The starting design is a 117-residue nanobody that sits against a DUF2004 domain-containing protein from a Verrucomicrobiaceae bacterium, using all three CDR loops and a little framework. Every structure here is computed, and so is every binding outcome; nothing is measured.

Target: MSRKKTEIIRKRTQTALDAIKSAHGTRGDEYGATLFVSHHLQEIPGEYWEEHCKTATPTPAQVLGLLELRSDFDDDDDDFSSFDFTLPGEATDYVLCVTINDDGEVEDISMES

Starting design: QVQLQESGGGLVQPGGSLRLSCAASGFTFSKRIMRWYRQAPGEEREFVAFILTDGDTTNYADSVKGRFTISRDNGKNTLYLQMNSLKPEDTAVYFCVAGLGGGRRSWGQGTQVTVSS

Structure prediction before any mutation:
């Protein structure tokens, strides 16, 4: 992986995480980060949250703070337009997918599997 | 090859009902979130409903809540949309959509629903 590609990935990963945090709770995000948080708070046992957040009842910000990039980019990738995030420890098969356009702007945040 | 084929569209009077089906192949249907979108002439595609892989967690656009029911049969690789109390505003091409990971979605060809007296 070239230094240029690694830098693009790092910058866009942070752009995506920032967009996720800003979108949560907004009207336009009903089916994205907002759904991801509410679904997993309902379905994942409190023991998981106690281990990862030191509370059985984390805030949305604490849940989003656990997100890890799952997307793999190989040497043939050159558009870096989609970033999948999920919870540590294989707690879920769902991902929070962020798409980024050619201008580097976030286009969409959606819950996917 | 991912394939999504919608059926069940047609002409119906206001207040009537239709049931759309979407036959899926070429991917593991039971592991994918499935959605319905629609597009009226001159409009952008509009979200209608989604259903998670468990078949129980669903959500709907406000314009269709209480009238439409999304469901899936993972054994038959089929997605459904039951549409009741149809209104002229529901006239559109309805698309079955599969989330495939990596930011990709596959779209069916669509089925026309026309609600007119």
């Amino acid at each position: 992986m070239s230094r240029k590609k690694t830098e693009i990935i790092r910058k866009r990963t942070q752009t995506a995480l920032d967009a996720i945090k800003s979108a949560h709770g907004t009207r336009g995000d009903e089916y994205g980060a907002t759904l991801f948080v509410s679904h997993h708070l309902q379905e994942i046992p409190g023991e998981y949250w106690e281990e990862h957040c030191k509370t059985a009842t984390p805030t949305p910000a604490q849940v989003l703070g656990l997100l890890e990039l799952r997307s793999d980019f190989d040497d043939d990738d050159d558009d870096f337009s989609s970033f999948d995030f999920t919870l540590p420890g294989e707690a879920t098969d769902y991902v929070l997918c962020v798409t980024i356009n050619d201008d580097g702007e976030v286009e969409d945040i959606s819950m996917e599997s | 090859q991912v394939q999504l084929q919608e059926s069940g569209g047609g002409l119906v009077q206001p207040g009537g009902s239709l049931r759309l089906s979407c036959a899926a192949s070429g991917f593991t249907f039971s592991k994918r979130i499935m959605r319905w979108y629609r597009q009226a002439p001159g409009e952008e595609r509009e979200f209608v409903a989604f259903i998670l892989t468990d078949g129980d967690t669903t959500n709907y656009a406000d314009s269709v809540k209480g009238r439409f029911t999304i469901s899936r049969d993972n054994g038959k690789n089929t997605l459904y949309l039951q549409m009741n109390s149809l209104k002229p505003e529901d006239t559109a091409v309805y698309f079955c959509v599969a989330g495939l990971g990596g930011g990709r979605r596959s779209w069916g060809q669509g089925t026309q629903v026309t609600v007119s007296s």

Residues are numbered sequentially along each chain, not by an antibody scheme. The binder's Phe47, Phe50, Asn59 and Tyr60 gather around the target's loop residue Tyr31, while Ile33 and Leu52 rest against target Tyr94 and Met111. Binder Arg35 and Arg105 form salt bridges with Glu112 on a target strand. CDR1 hydrogen-bonds to the target's terminal Ser113, and the CDR3 backbone to its Ser82.

Each round alters the best design so far, the incumbent. The first changes Arg35 to Ile and Gly102 to Asn, and the model predicts greatly impaired binding. Arg35 had held target Glu112 and the Met111 backbone, and Gly102 had bonded to target Ser82. The variant has no reliable pose, so the lost positive charge is only a suspect.

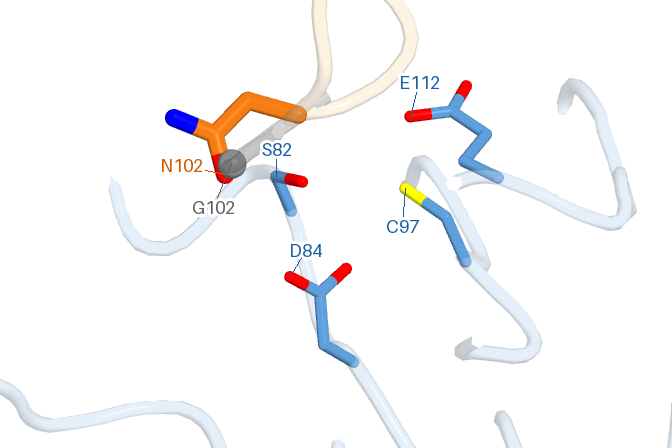
Gly102 to Asn near target Ser82, Asp84 and Glu112, with the old residue gray, the new one orange and the target's residues blue. The close-ups each come from a single predicted structure, whose polar contacts are dashed; the text follows the consensus of the predictions, so the two can differ.

Changing Thr53 to Met and Gly103 to Leu is predicted to make the binder more potent than the incumbent. In CDR2, Met53 gives up a side-chain hydrogen bond to target Tyr94, keeps the backbone one, and lies against Asp93, Tyr94 and Ser113. In CDR3, Leu103 trades a bond to target Ser82 for packing against Cys97 and Glu112, while binder Gly101 gains a backbone bond to target Ser113. Burying more surface probably helps, though neither substitution can claim the credit alone. Both carry forward.

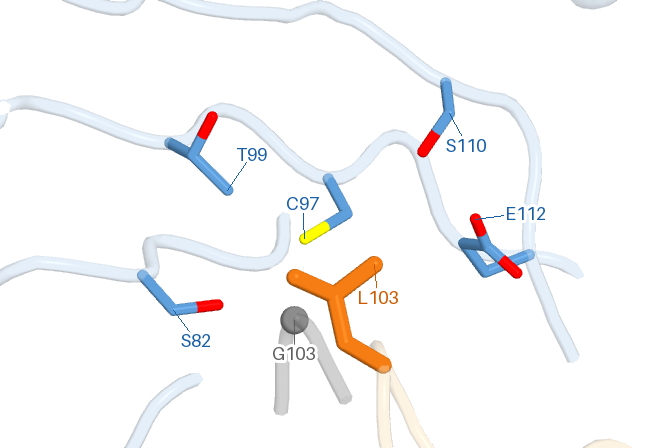
Gly103 to Leu, with target Ser82, Cys97, Thr99 and Glu112.

After Leu52 to Phe and Asp54 to Phe, predicted binding deteriorates sharply. Leu52 had nestled against target His39 and Tyr94, with Asp54 near target Glu43. Two aromatic rings may crowd this stretch of CDR2, but no dependable pose emerges to confirm it.

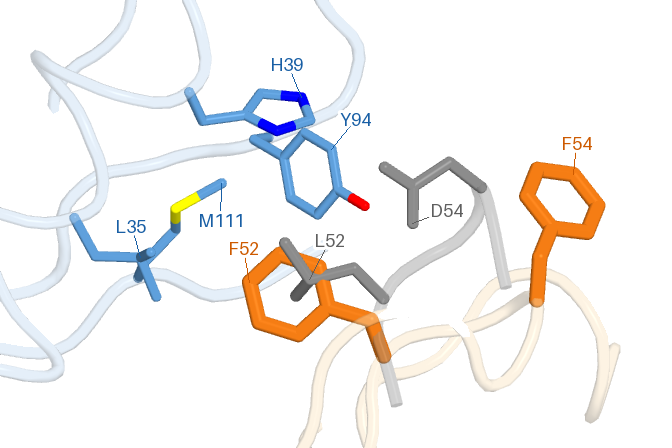
Leu52 to Phe and Asp54 to Phe, with target Leu35, His39, Tyr94 and Met111.

Against the incumbent, the variant with Gly101 to Val and Gly102 to Tyr loses heavily on predicted affinity. Both glycines had bonded backbone to backbone with target Ser113. The new complex is uncertain, but bulky side chains could prevent a turn that glycine makes easily.

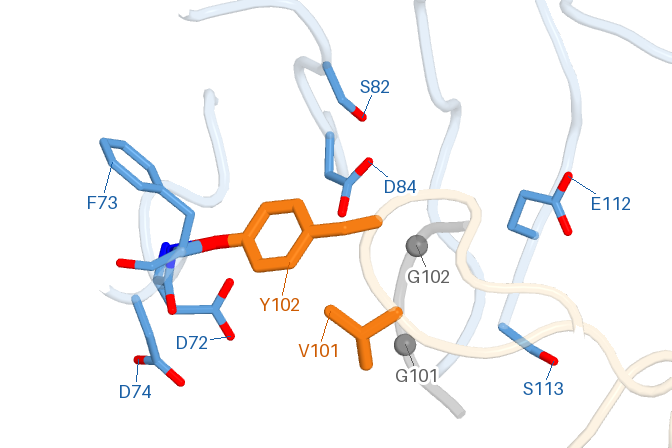
Gly101 to Val and Gly102 to Tyr, with target Ser82, Asp84, Glu112 and Ser113.

My expectation from the model is that Asn59 to Arg strengthens binding. This CDR2 position loses its hydrogen bond to target Tyr31 but still leans on it. The binder's framework also regains two contacts with Tyr31: packing from Phe47 and a backbone hydrogen bond from Tyr60. The longer side chain may help seat the ring, and Arg59 joins the incumbent.

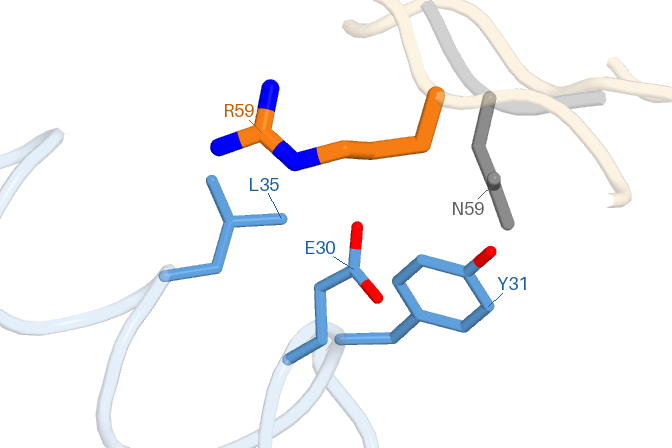
Asn59 to Arg, with target Glu30, Tyr31 and Leu35.

For Asp54 to Leu, the model reports severely impaired binding. Removing an acid beside target Glu43 looks like a relief, but leucine finds no lasting contact. Binder Asp56 now sits near Glu43 instead, and Gly102 loses its bond to target Ser113. Asp54 may support the loop's shape, although the contacts do not fully explain the drop.

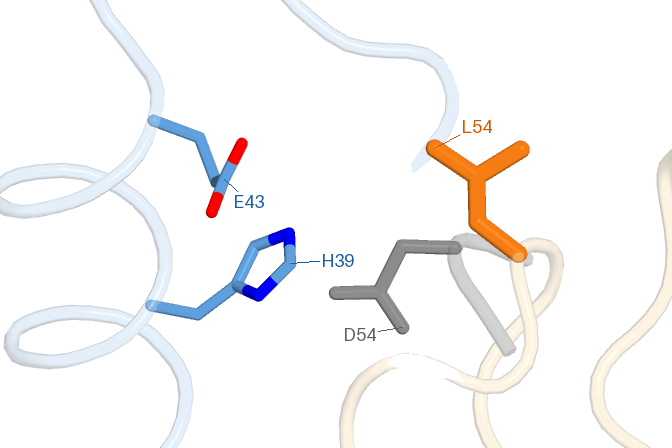
Asp54 to Leu, with target His39 and Glu43.

Ile33 to Arg with Arg35 to His is expected to leave the binder far less potent than the incumbent. Ile33 had fitted against target Tyr94, Glu112 and Ser113, and Arg35 had paired with Glu112. The variant cannot be placed with confidence. Plausibly, a charge suits the first site poorly, and the shorter, mostly neutral histidine cannot sustain the salt bridge.

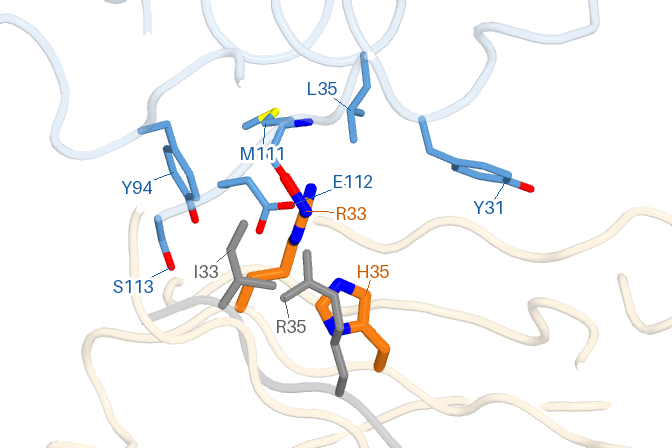
Ile33 to Arg and Arg35 to His, with target Tyr94, Met111, Glu112 and Ser113.

With Arg59 to Leu and Arg105 to Tyr, modelled binding deteriorates badly. Leu59 still touches target Tyr31, though binder Phe50 no longer does. Tyr105 replaces the salt bridge to target Glu112 with a hydrogen bond and packing, and Gly102 lets go of target Ser113. Losing positive charge against an acidic target could matter at either position.

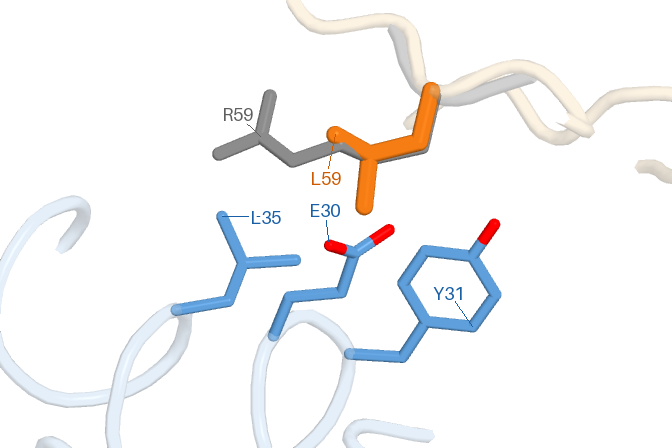
Arg59 to Leu, with target Glu30, Tyr31 and Leu35.

Against the incumbent, reverting Arg59 to Asn and Leu103 to Gly loses by a wide margin on computed affinity. Asn59 stays against target Tyr31, but leucine's packing on target Cys97, Thr99 and Glu112 disappears, and the CDR3 backbone switches from Ser113 back to Ser82. This suggests Leu103 helps position the loop, though Asn59 already fared worse than Arg and may share the blame.

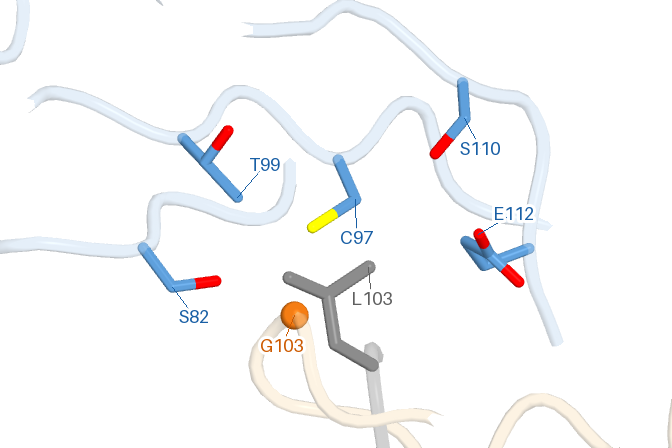
Leu103 to Gly, with target Ser82, Cys97, Thr99 and Glu112.

My reading of the prediction is that Asp54 to Ser with Gly101 to Asn greatly weakens binding. Ser54 finds no stable partner, and Asn101 only grazes target Asp84. CDR3 loses its backbone bonds to target Ser113, and Leu103 leaves target Cys97 and Glu112, suggesting a displaced loop.

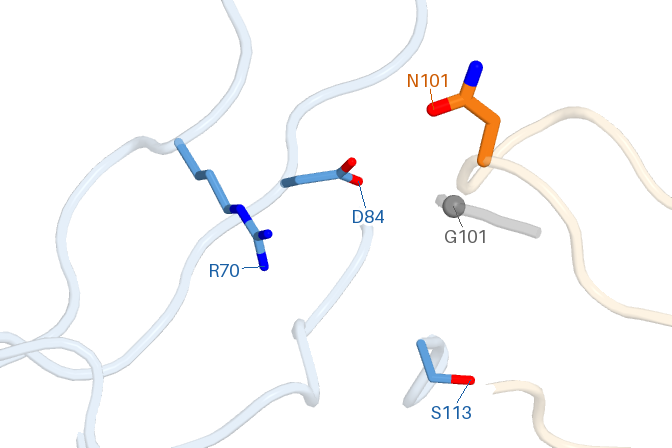
Gly101 to Asn, with target Arg70, Asp84 and Ser113.

The model's verdict on Gly99 to Ile and Leu100 to Gly is much poorer binding. Both original residues merely brush target Ser113, and the variant has no trustworthy pose, so contacts offer little explanation. Moving the bulk one position may reshape CDR3.

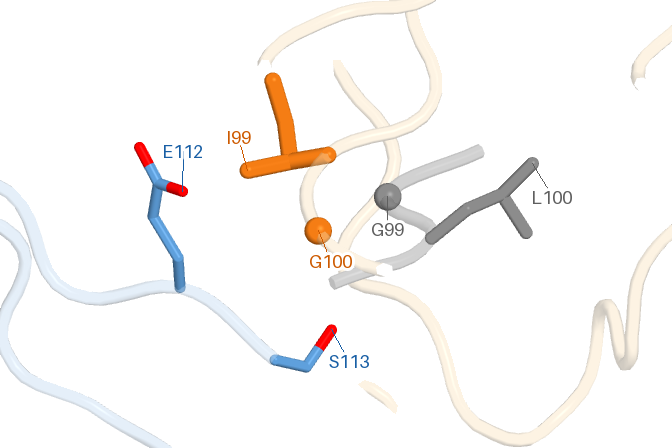
Gly99 to Ile and Leu100 to Gly, with target Glu112 and Ser113.

Asp54 to Ala with Gly102 to Val is predicted to render the binder much less potent than the incumbent. Ala54 only skims target Tyr94, and binder Asp56 again approaches target Glu43. Val102 makes glancing contact with target Asp108 and Glu112, while CDR3 loses its backbone bonds to Ser113 and Leu103's packing on Cys97 and Glu112. A new salt bridge from binder Arg104 to target Asp84 apparently cannot compensate.

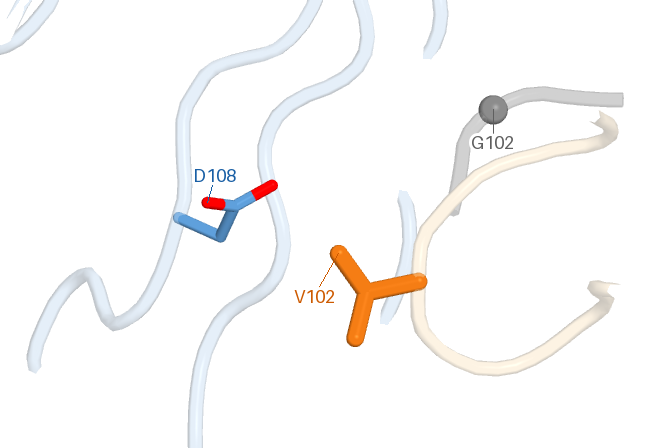
Gly102 to Val near target Asp108, with the old binder laid onto the new pose.

After Ile33 to Lys, computed binding falls steeply. Isoleucine had packed against target Tyr94, Glu112 and Ser113, and the lysine variant finds no convincing pose. As a lone substitution, this suggests the site prefers a compact hydrophobic side chain to a flexible positive one, even with an acid nearby.

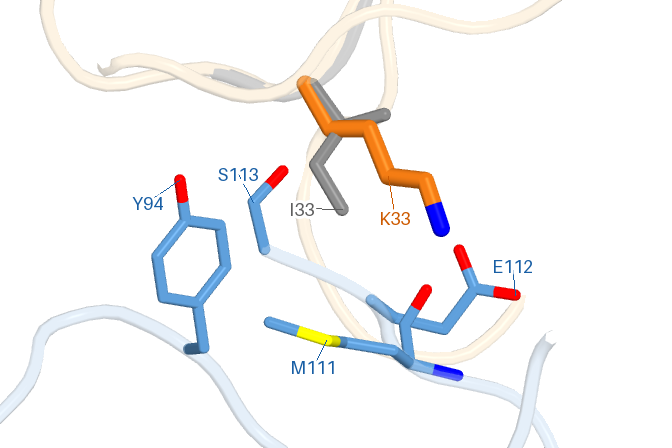
Ile33 to Lys laid onto the earlier pose, with target Tyr94, Met111, Glu112 and Ser113.

Against the incumbent, the variant with Leu52 to Phe and Gly102 to Ser loses badly on predicted affinity. Phe52 keeps leucine's contacts with target His39, Tyr94 and Met111 and adds Leu35, so a ring can fit. However, binder positions 101 and 102 lose their backbone bonds to target Ser113, and Leu103 slips off target Cys97. That points toward Ser102 without clearing Phe52.

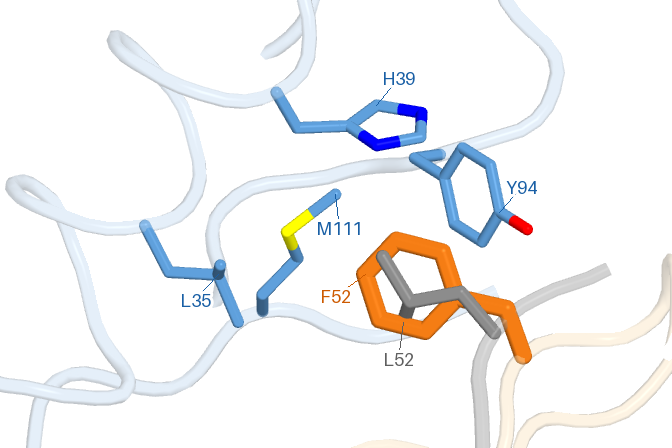
Leu52 to Phe, with target Leu35, His39, Tyr94 and Met111.

Going by the model, I expect Ile33 to Trp with Asp54 to Gln to weaken binding drastically. No clear pose results. Tryptophan may be too large for isoleucine's place between target Tyr94 and Ser113, but replacing the aspartate near target Glu43 could also contribute.

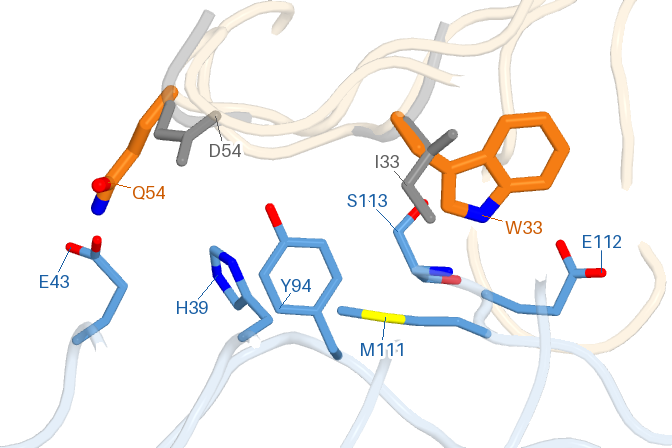
Ile33 to Trp and Asp54 to Gln laid onto the earlier pose, with target Glu43, Tyr94 and Ser113.

For Leu52 to Val and Asp54 to Val, the model returns strongly impaired binding. The variant's placement is unresolved. Val52 may fall short of target His39, Tyr94 and Met111, which leucine reaches, and two beta-branched residues could strain CDR2.

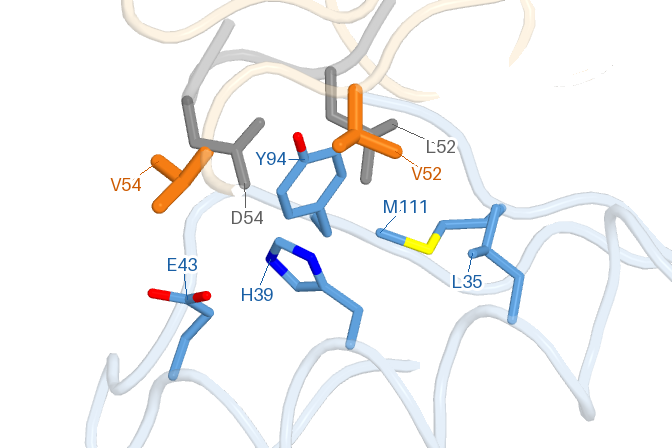
Leu52 to Val and Asp54 to Val, with target His39, Glu43, Tyr94 and Met111.

Leu52 to Trp with Thr57 to Ser is expected to make the binder far less potent than the incumbent. Thr57 had only lightly touched target Leu35 and His39, whereas Leu52 sat among His39, Tyr94 and Met111. An oversized tryptophan seems the likelier cause, though there is no firm pose to check.

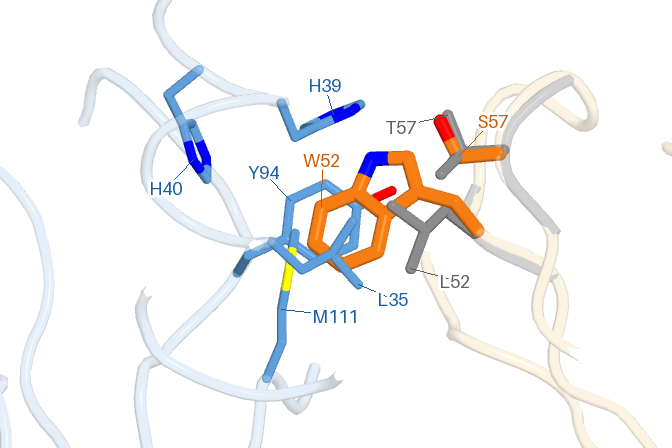
Leu52 to Trp and Thr57 to Ser laid onto the earlier pose, with target Leu35, His39, Tyr94 and Met111.

The best design overall carries Thr53 to Met, Asn59 to Arg and Gly103 to Leu. It is predicted to bind far better than the start, with a confidently modelled interface.

Final design: QVQLQESGGGLVQPGGSLRLSCAASGFTFSKRIMRWYRQAPGEEREFVAFILMDGDTTRYADSVKGRFTISRDNGKNTLYLQMNSLKPEDTAVYFCVAGLGGLRRSWGQGTQVTVSS

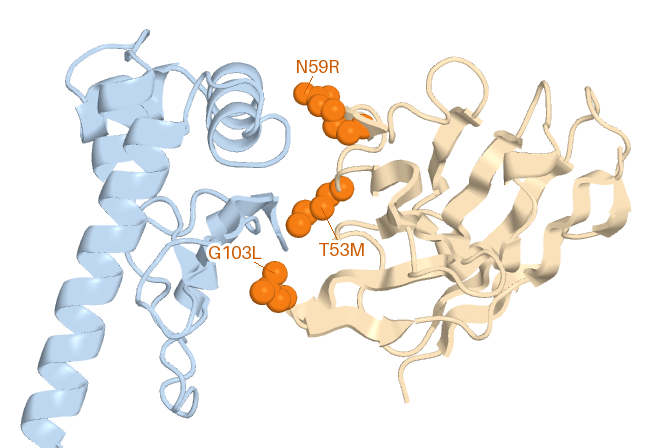
The final complex, with the target pale blue, the binder pale orange and the side chains that differ from the start as orange spheres.

The predictions favor a binder that covers this target with medium-sized hydrophobic side chains: Ile33, Leu52 and Met53 around target Tyr94, and Leu103 across the strand residues Cys97, Thr99 and Glu112. Met53 and Leu103 arrived together, so their separate worth is uncertain. Target Tyr31 is best served by Arg59 alongside Phe47, Phe50 and the Tyr60 backbone, and target Glu112 by positive partners at binder positions 35 and 105. Glycines at binder positions 101 and 102 appear to let the CDR3 backbone bond to target Ser113.

The clearest things to avoid are lysine at binder position 33 and leucine at 54, each predicted to be costly alone. Every variant replacing Asp54 fares much worse, despite that residue's apparent charge conflict. Paired substitutions also argue, less directly, against resizing Leu52, removing the arginines that hold target Glu112, or adding side chains to the glycines at binder positions 99, 101 and 102.